Fitting a nanobody to a Spirosoma nucleotidyltransferase-like protein

How does a binder cover greasy patches while satisfying the charges and exposed backbone beside them? That is the problem posed by this nucleotidyltransferase-like protein from Spirosoma, where the site spans helices, strands and loops.

Target: MTDEQFLSEVKRTVLAIDPQAEIWLFGSRARGDSRPDSDWDFLIFTQNDLSGGKRWLFSDEFAELGIETGQAISSIVYPKQSRSKYAVTELYQNVVAEGRQL

Starting nanobody: QVQLVESGGGLVQAGGSLRLSCAASGRSIRFYVMGWFRQAPGKEREFVAVVFRSSRNTDYAHSVKGRFTISRDNAKNTVYLQMNSLKPEDTAVYYCAVVLALTETGEYNYWGQGTQVTVSS

Predicted complex (target, then binder):
């Protein structure tokens, strides 16, 4: 499985949960200084409700995809409707500035 | 369902060190981003540190960077926070979390019960 095939599977997985999600690759894989065993780090912006057990859905799906592909996948979810509240944070700004949107 | 149990808190003099542990059960933490948050009396809960699946991918609040180190041991299903050069303003209840959404206050995280850290001058 090529890197581009893997990223297409990640995008398909996320959009199956929320068709309007924004997906950002960040970390060493986005910067280009990764090792073969480096994590694939994703930040997801979703309009979906994250209350109760729903907050696990993206991470559970990524756990399954990681097992299927042999890749180490990390994900963090960011509520789309709260974007302005968090847009001033250093982490958010770095991901958007240095990351790759899928 | 995950359970998170923090330990290692206590009373320490300014300049001292503590190591917090967070034992997880019910889910393997190897699949999840883990973190530490803290809440001082009368304040909102605040982000302290986060560790992604690789122990090399970490981030810290500015107030603790260079003094605190987060780490994980996936084989023991445990997360750690090494706290050095402690200051009175580090006094708080420290909470371990599965970080599902990255927010300042962690309102979407899954939480432990917390462990008290008190730093005296």
């Amino acid at each position: 499985m090529t890197d581009e095939q893997f990223l297409s599977e990640v995008k398909r997985t996320v959009l199956a949960i929320d068709p309007q999600a924004e997906i950002w690759l960040f970390g060493s894989r986005a910067r280009g200084d990764s090792r073969p065993d480096s994590d694939w780090d994703f930040l997801i912006f979703t309009q979906n409700d994250l209350s109760g057990g729903k907050r696990w859905l993206f991470s559970d799906e990524f756990a399954e995809l990681g097992i299927e592909t042999g890749q180490a996948i990390s994900s963090i979810v960011y509520p789309k409707q709260s974007r302005s509240k968090y847009a001033v944070t250093e982490l958010y700004q770095n991901v958007v500035a240095e990351g790759r949107q899928l | 369902q995950v359970q998170l149990v923090e330990s290692g808190g206590g009373l320490v003099q300014a300049g001292g060190s503590l190591r917090l542990s967070c034992a997880a059960s019910g889910r393997s933490i190897r699949f999840y981003v883990m973190g530490w948050f803290r809440q001082a009396p009368g304040k909102e809960r605040e982000f302290v540190a986060v560790v992604f699946r690789s122990s090399r991918n970490t981030d810290y609040a500015h107030s603790v960077k260079g003094r605190f180190t987060i780490s994980r041991d996936n084989a023991k299903n445990t997360v750690y926070l090494q706290m050095n050069s402690l200051k009175p303003e580090d006094t708080a209840v420290y909470y371990c979390a599965v970080v599902l959404a990255l927010t300042e206050t962690g309102e979407y995280n899954y939480w432990g019960q917390g462990t008290q850290v008190t730093v005296s001058s």

All structures and changes in binding here are computed, and no measurement confirms them. Numbering runs sequentially along each chain, without an antibody scheme. Residues belong to the nanobody unless marked as the target's. Each round mutates the best design so far, the incumbent.

Round 1. Problem: Arg27 in CDR1 lies against target Trp56 and forms a salt bridge with target Asp60; Val99 in CDR3 contacts target Ile76. Tighter or looser binding after p.Arg27Pro/p.Val99Ser? Solution: Looser, by prediction, with no reliable pose. Losing either the charge pair or the greasy contact could be responsible.

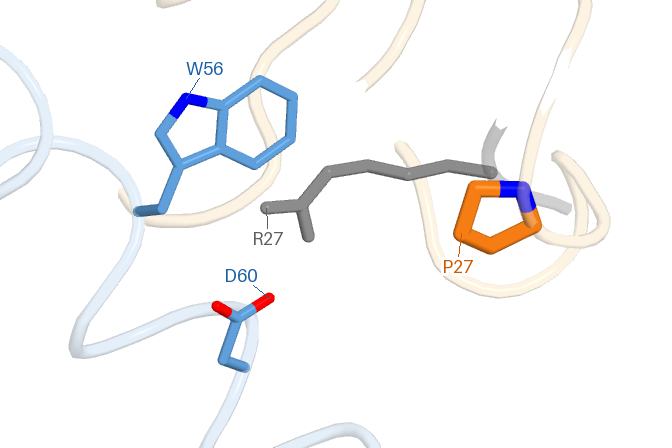
The p.Arg27Pro variant laid onto the earlier pose near target Trp56 and Asp60, with the old side chain gray, the new orange and target residues blue. These views use one predicted model apiece and draw its polar contacts as dashes; some don't hold up in repeat predictions, and the text doesn't count them.

Round 2. Problem: Asn57 in CDR2 hydrogen-bonds to target Asp41. After p.Asn57Tyr, how well should the nanobody bind? Solution: Probably about as well as before. Tyrosine rests on target Phe26 and Leu91, perhaps offsetting the lost bond and two contacts that Arg53 gives up. The incumbent stays.

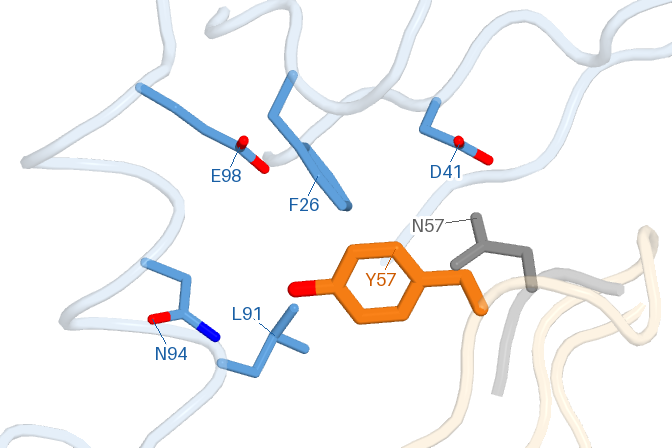
p.Asn57Tyr with target Phe26, Asp41 and Leu91.

Round 3. Problem: Phe31 in CDR1 covers target Ala63 and Ile67; Ala101 in CDR3 touches target Val77. Is p.Phe31Tyr/p.Ala101Val positive, negative or null for predicted affinity? Solution: Null, most likely. Tyrosine keeps the same partners, valine adds target Leu50 and Pro79, and Tyr108 gains a backbone hydrogen bond to target Arg55. These additions bring no net advantage, and neither mutation is kept.

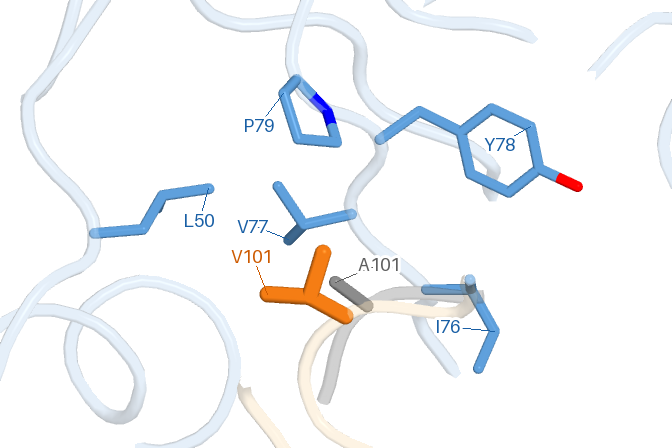
p.Ala101Val with target Leu50, Val77 and Pro79.

Round 4. Problem: Tyr32 in CDR1 sits against Trp56 and Ser59 of a target helix and hydrogen-bonds to its Asp60. Tighter or looser after p.Tyr32Phe? Solution: Looser, as computed, and the pose becomes uncertain. Only the hydroxyl is removed, so its bond to the aspartate probably matters.

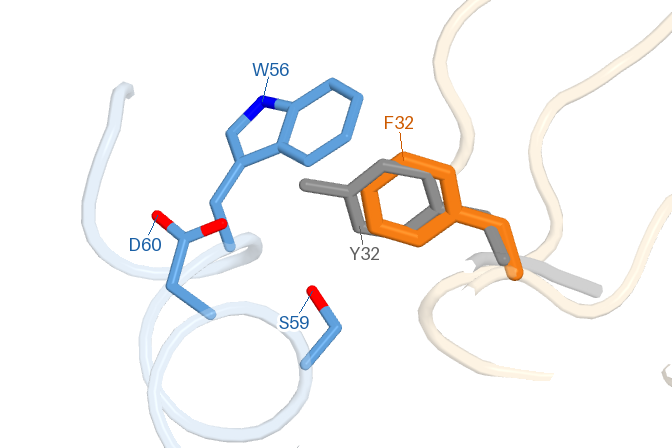
p.Tyr32Phe with target Trp56, Ser59 and Asp60.

Round 5. Problem: Val99 leans on Ile76 in a target strand. What binding do we expect after p.Val99Pro? Solution: Probably weaker than before, with no dependable placement. Proline may distort the neighbouring backbone, which pairs with that strand. Like serine earlier, it also lacks valine's branched, greasy shape.

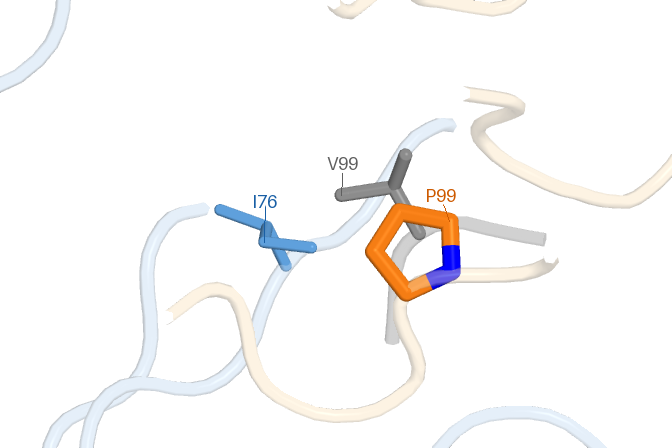
p.Val99Pro with target Ile76.

Round 6. Problem: Leu102 in CDR3 touches target Leu91 and pairs its backbone with target Val77. How does p.Leu102Phe rate for predicted affinity? Solution: Most likely null. The ring meets target Ile76 and Tyr78 and the pairing survives, but Leu100 and Arg53 each lose a backbone hydrogen bond. Gains and losses seem to cancel, so leucine stays.

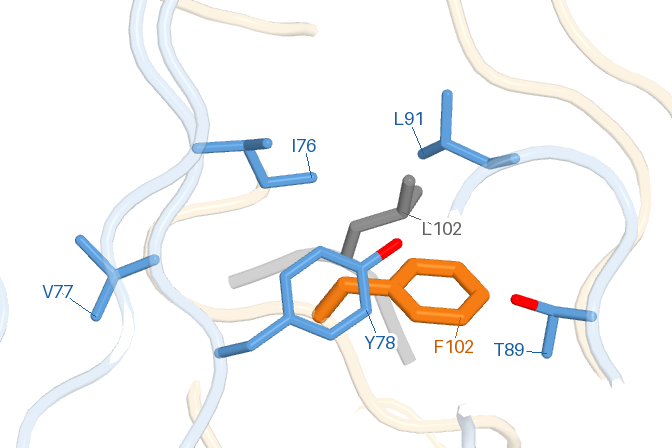
p.Leu102Phe with target Ile76, Val77, Tyr78 and Leu91.

Round 7. Problem: Tyr32 holds the target helix, while Arg53 in CDR2 lies along target Ala72 to Ser74 and hydrogen-bonds to target Asp39, Ile73 and Ser74. Tighter or looser after p.Tyr32His/p.Arg53Lys? Solution: The prediction is looser, without a trustworthy pose. Histidine is shorter than tyrosine and lysine has fewer bonding options than arginine; either could explain it.

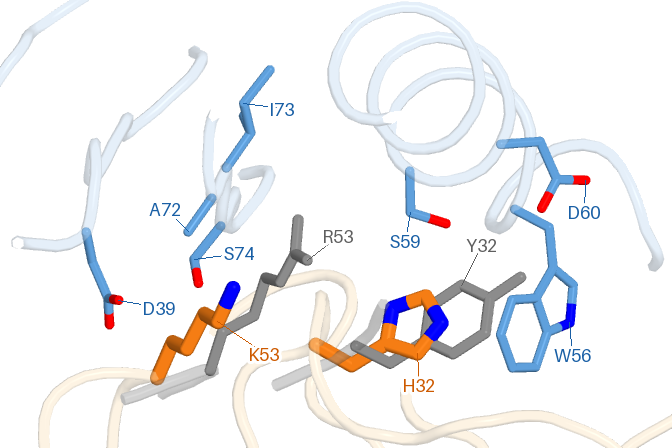
p.Tyr32His/p.Arg53Lys with target Asp39, Trp56, Asp60, Ile73 and Ser74.

Round 8. Problem: Tyr108 in CDR3 covers target Leu50 and Pro79, and Tyr32 bonds to target Asp60. How well should p.Tyr32Thr/p.Tyr108Asp bind? Solution: Probably less well, and no clear pose emerges. Threonine is presumably too short to replace tyrosine, so we cannot judge Asp108 separately.

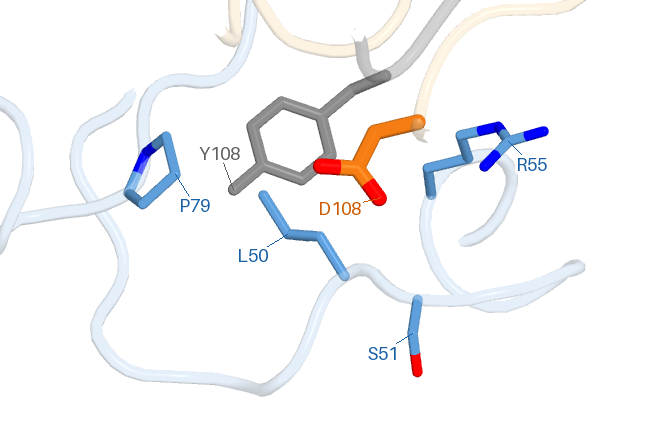
p.Tyr108Asp with target Leu50, Arg55 and Pro79.

Round 9. Problem: Arg56 in CDR2 sits near the like charge of target Arg35, and Ala101 touches target Val77. Rate p.Arg56Phe/p.Ala101Trp for predicted affinity. Solution: Negative, most likely, with the pose unresolved. Tryptophan may crowd the target strand, outweighing any relief of repulsion, though neither mutation is tested alone.

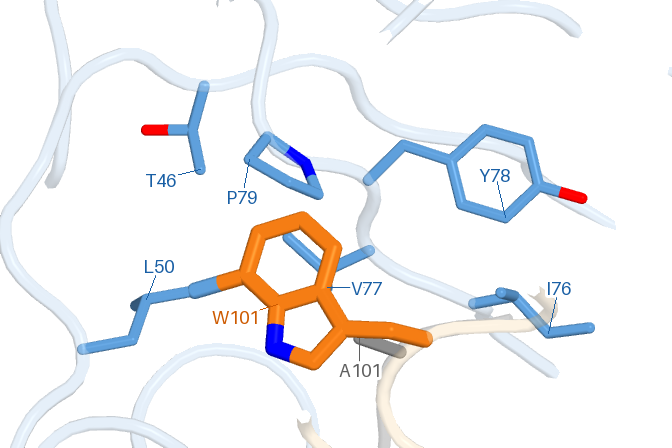
p.Ala101Trp with target Leu50, Val77 and Pro79.

Round 10. Problem: Glu104 in CDR3 only grazes target Tyr86. Tighter or looser after p.Glu104Arg? Solution: Tighter, by prediction, and this becomes the incumbent. Arg104 forms a backbone-to-backbone hydrogen bond with target Lys85, while Leu102 leaves target Leu91. No salt bridge appears, so the benefit may come from shedding glutamate or resettling the loop.

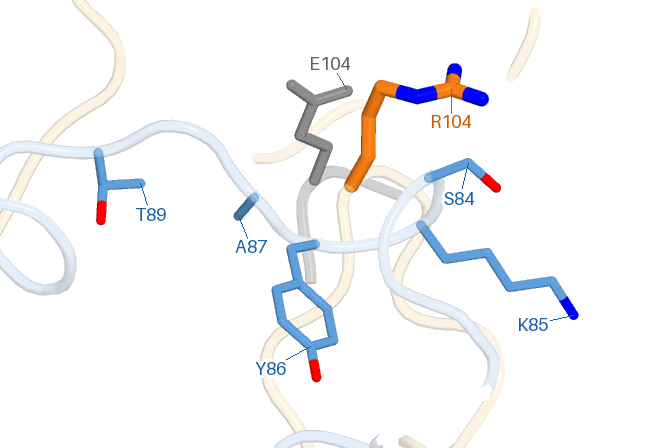
p.Glu104Arg with target Lys85, Tyr86 and Ala87.

Round 11. Problem: Arg104 bonds to the backbone of target Lys85, and Tyr108 covers target Leu50 and Pro79. What binding do we expect from p.Arg104Met/p.Tyr108Asn? Solution: Probably much the same. Both new residues merely brush the target, which suggests that neither old side chain is essential. The incumbent stands.

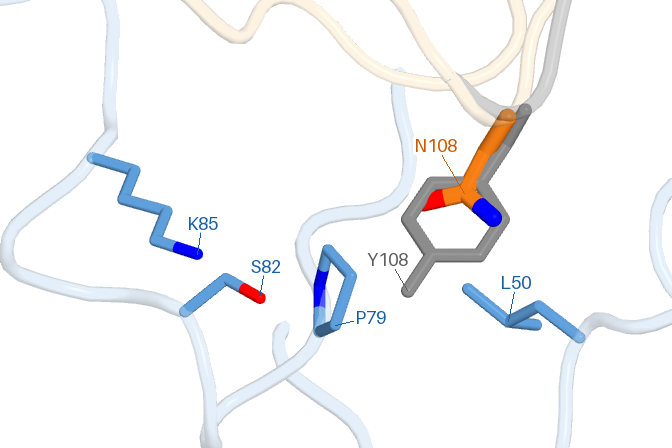
p.Tyr108Asn with target Leu50 and Pro79.

Round 12. Problem: Val33 in CDR1 contacts target Ile76. Asp59 in CDR2 hydrogen-bonds to target Thr89 and the backbone of target Glu90 and Leu91, close to the glutamate's like charge. Rate p.Val33Asp/p.Asp59Asn for predicted affinity. Solution: Strongly negative, most likely, with no credible pose. Burying a charge against isoleucine is a plausible cause, but asparagine may also weaken the bonds at 59.

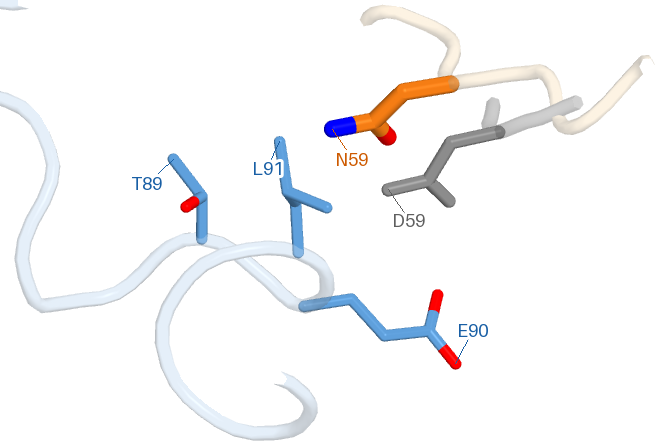
p.Asp59Asn with target Thr89, Glu90 and Leu91.

Round 13. Problem: Arg104 still pairs with the backbone of target Lys85. Tighter or looser after p.Arg104Pro? Solution: Neither, really, as modelled. Proline gives up that bond and rests on target Tyr86. Arginine stays, but this result and the methionine one suggest that removing glutamate is what counts.

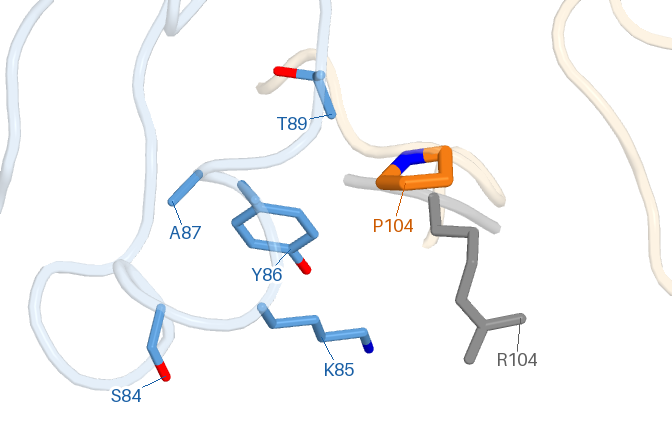
p.Arg104Pro with target Lys85 and Tyr86.

Round 14. Problem: Tyr108 covers target Leu50 and Pro79, and Tyr110, at the end of CDR3, contacts target Trp56. How well should p.Tyr108Gly/p.Tyr110Val bind? Solution: Probably far better, and both are carried forward. Glycine hardly meets the target, while valine keeps the tryptophan contact. Elsewhere, framework Phe47 reaches target Leu91, and Asp59 bonds to target Asn94 and escapes the repulsion of target Glu90. Less bulk may let the nanobody settle differently, though we cannot credit either mutation alone.

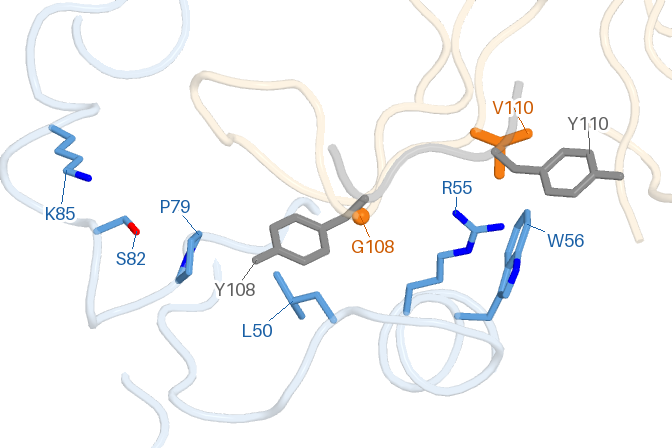
p.Tyr108Gly/p.Tyr110Val with target Leu50, Arg55, Trp56 and Pro79.

Round 15. Problem: Tyr32 still lies against target Trp56 and Ser59 and bonds to target Asp60. Rate p.Tyr32Arg for predicted affinity. Solution: Strongly negative, most likely. Arginine keeps the tryptophan contact, hydrogen-bonds to the serine and forms a salt bridge with the aspartate, yet CDR3 loses contacts with target Arg55, Tyr86 and Tyr92. The local bonds do not explain the drop; perhaps the position needs a rigid ring as well as a donor.

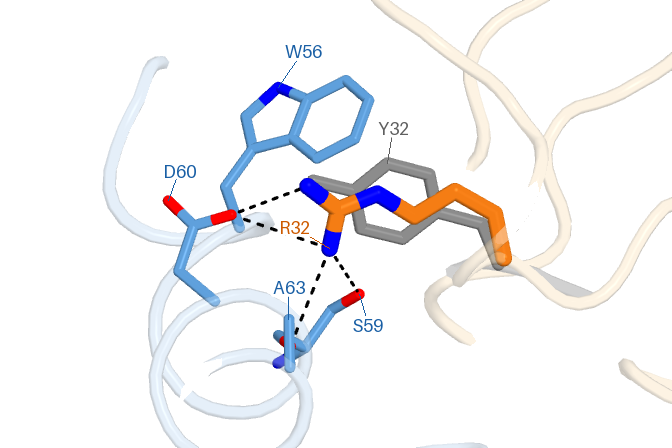
p.Tyr32Arg with target Trp56, Ser59 and Asp60.

Round 16. Problem: Ala101 now only skims target Leu50, Ile76 and Val77, and Gly108 is in faint contact with target Leu50 and Arg55. Tighter or looser after p.Ala101Val/p.Gly108Asn? Solution: Tighter, as computed, and both are kept. Valine fits against target Leu50 and Pro79; asparagine meets the same leucine and bonds through its backbone to target Arg55, while Arg104 leaves target Tyr86. Each residue appeared earlier in a neutral pair, so their value probably depends on context.

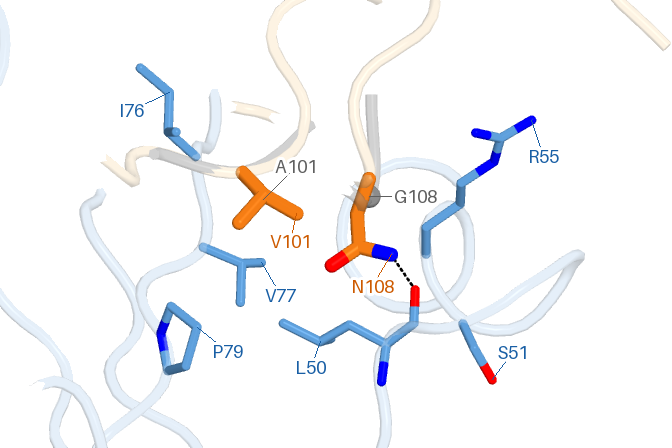
p.Ala101Val/p.Gly108Asn with target Leu50, Arg55 and Pro79.

The best design overall is p.Ala101Val/p.Glu104Arg/p.Tyr108Asn/p.Tyr110Val, confidently modelled and predicted to bind far better than the start.

Final nanobody: QVQLVESGGGLVQAGGSLRLSCAASGRSIRFYVMGWFRQAPGKEREFVAVVFRSSRNTDYAHSVKGRFTISRDNAKNTVYLQMNSLKPEDTAVYYCAVVLVLTRTGENNVWGQGTQVTVSS

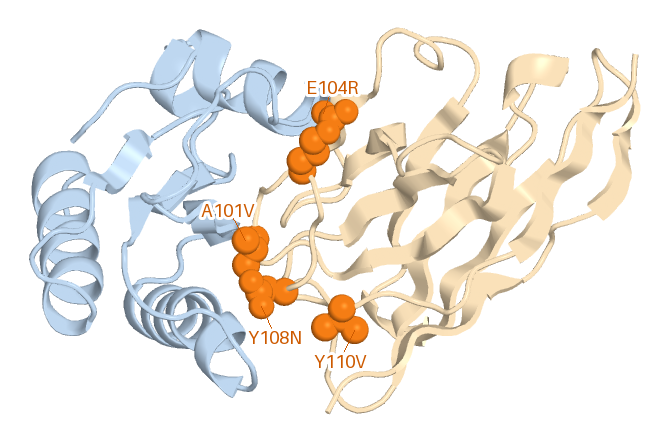
The final complex, target pale blue and nanobody pale orange, with changed side chains as orange spheres.

So what does this target want? On its helix, the predictions favor Tyr32, with both ring and hydroxyl, and a cluster around target Trp56 that includes Arg27, Leu100 and Val110. Along its strand, they favor compact greasy residues at 33, 99 and 101, with the backbones of Leu100 and Leu102 paired to target Val77. CDR2 retains polar contacts, from Arg53, Ser54 and Asn57 to target Asp39 and from Asp59 to target Asn94.

The predictions also favor smaller residues at 108 and 110 together, and dropping glutamate at 104. They argue against replacing Tyr32 or putting proline at 99 and, less certainly because the mutations come in pairs, against a charge at 33 or a large ring at 101.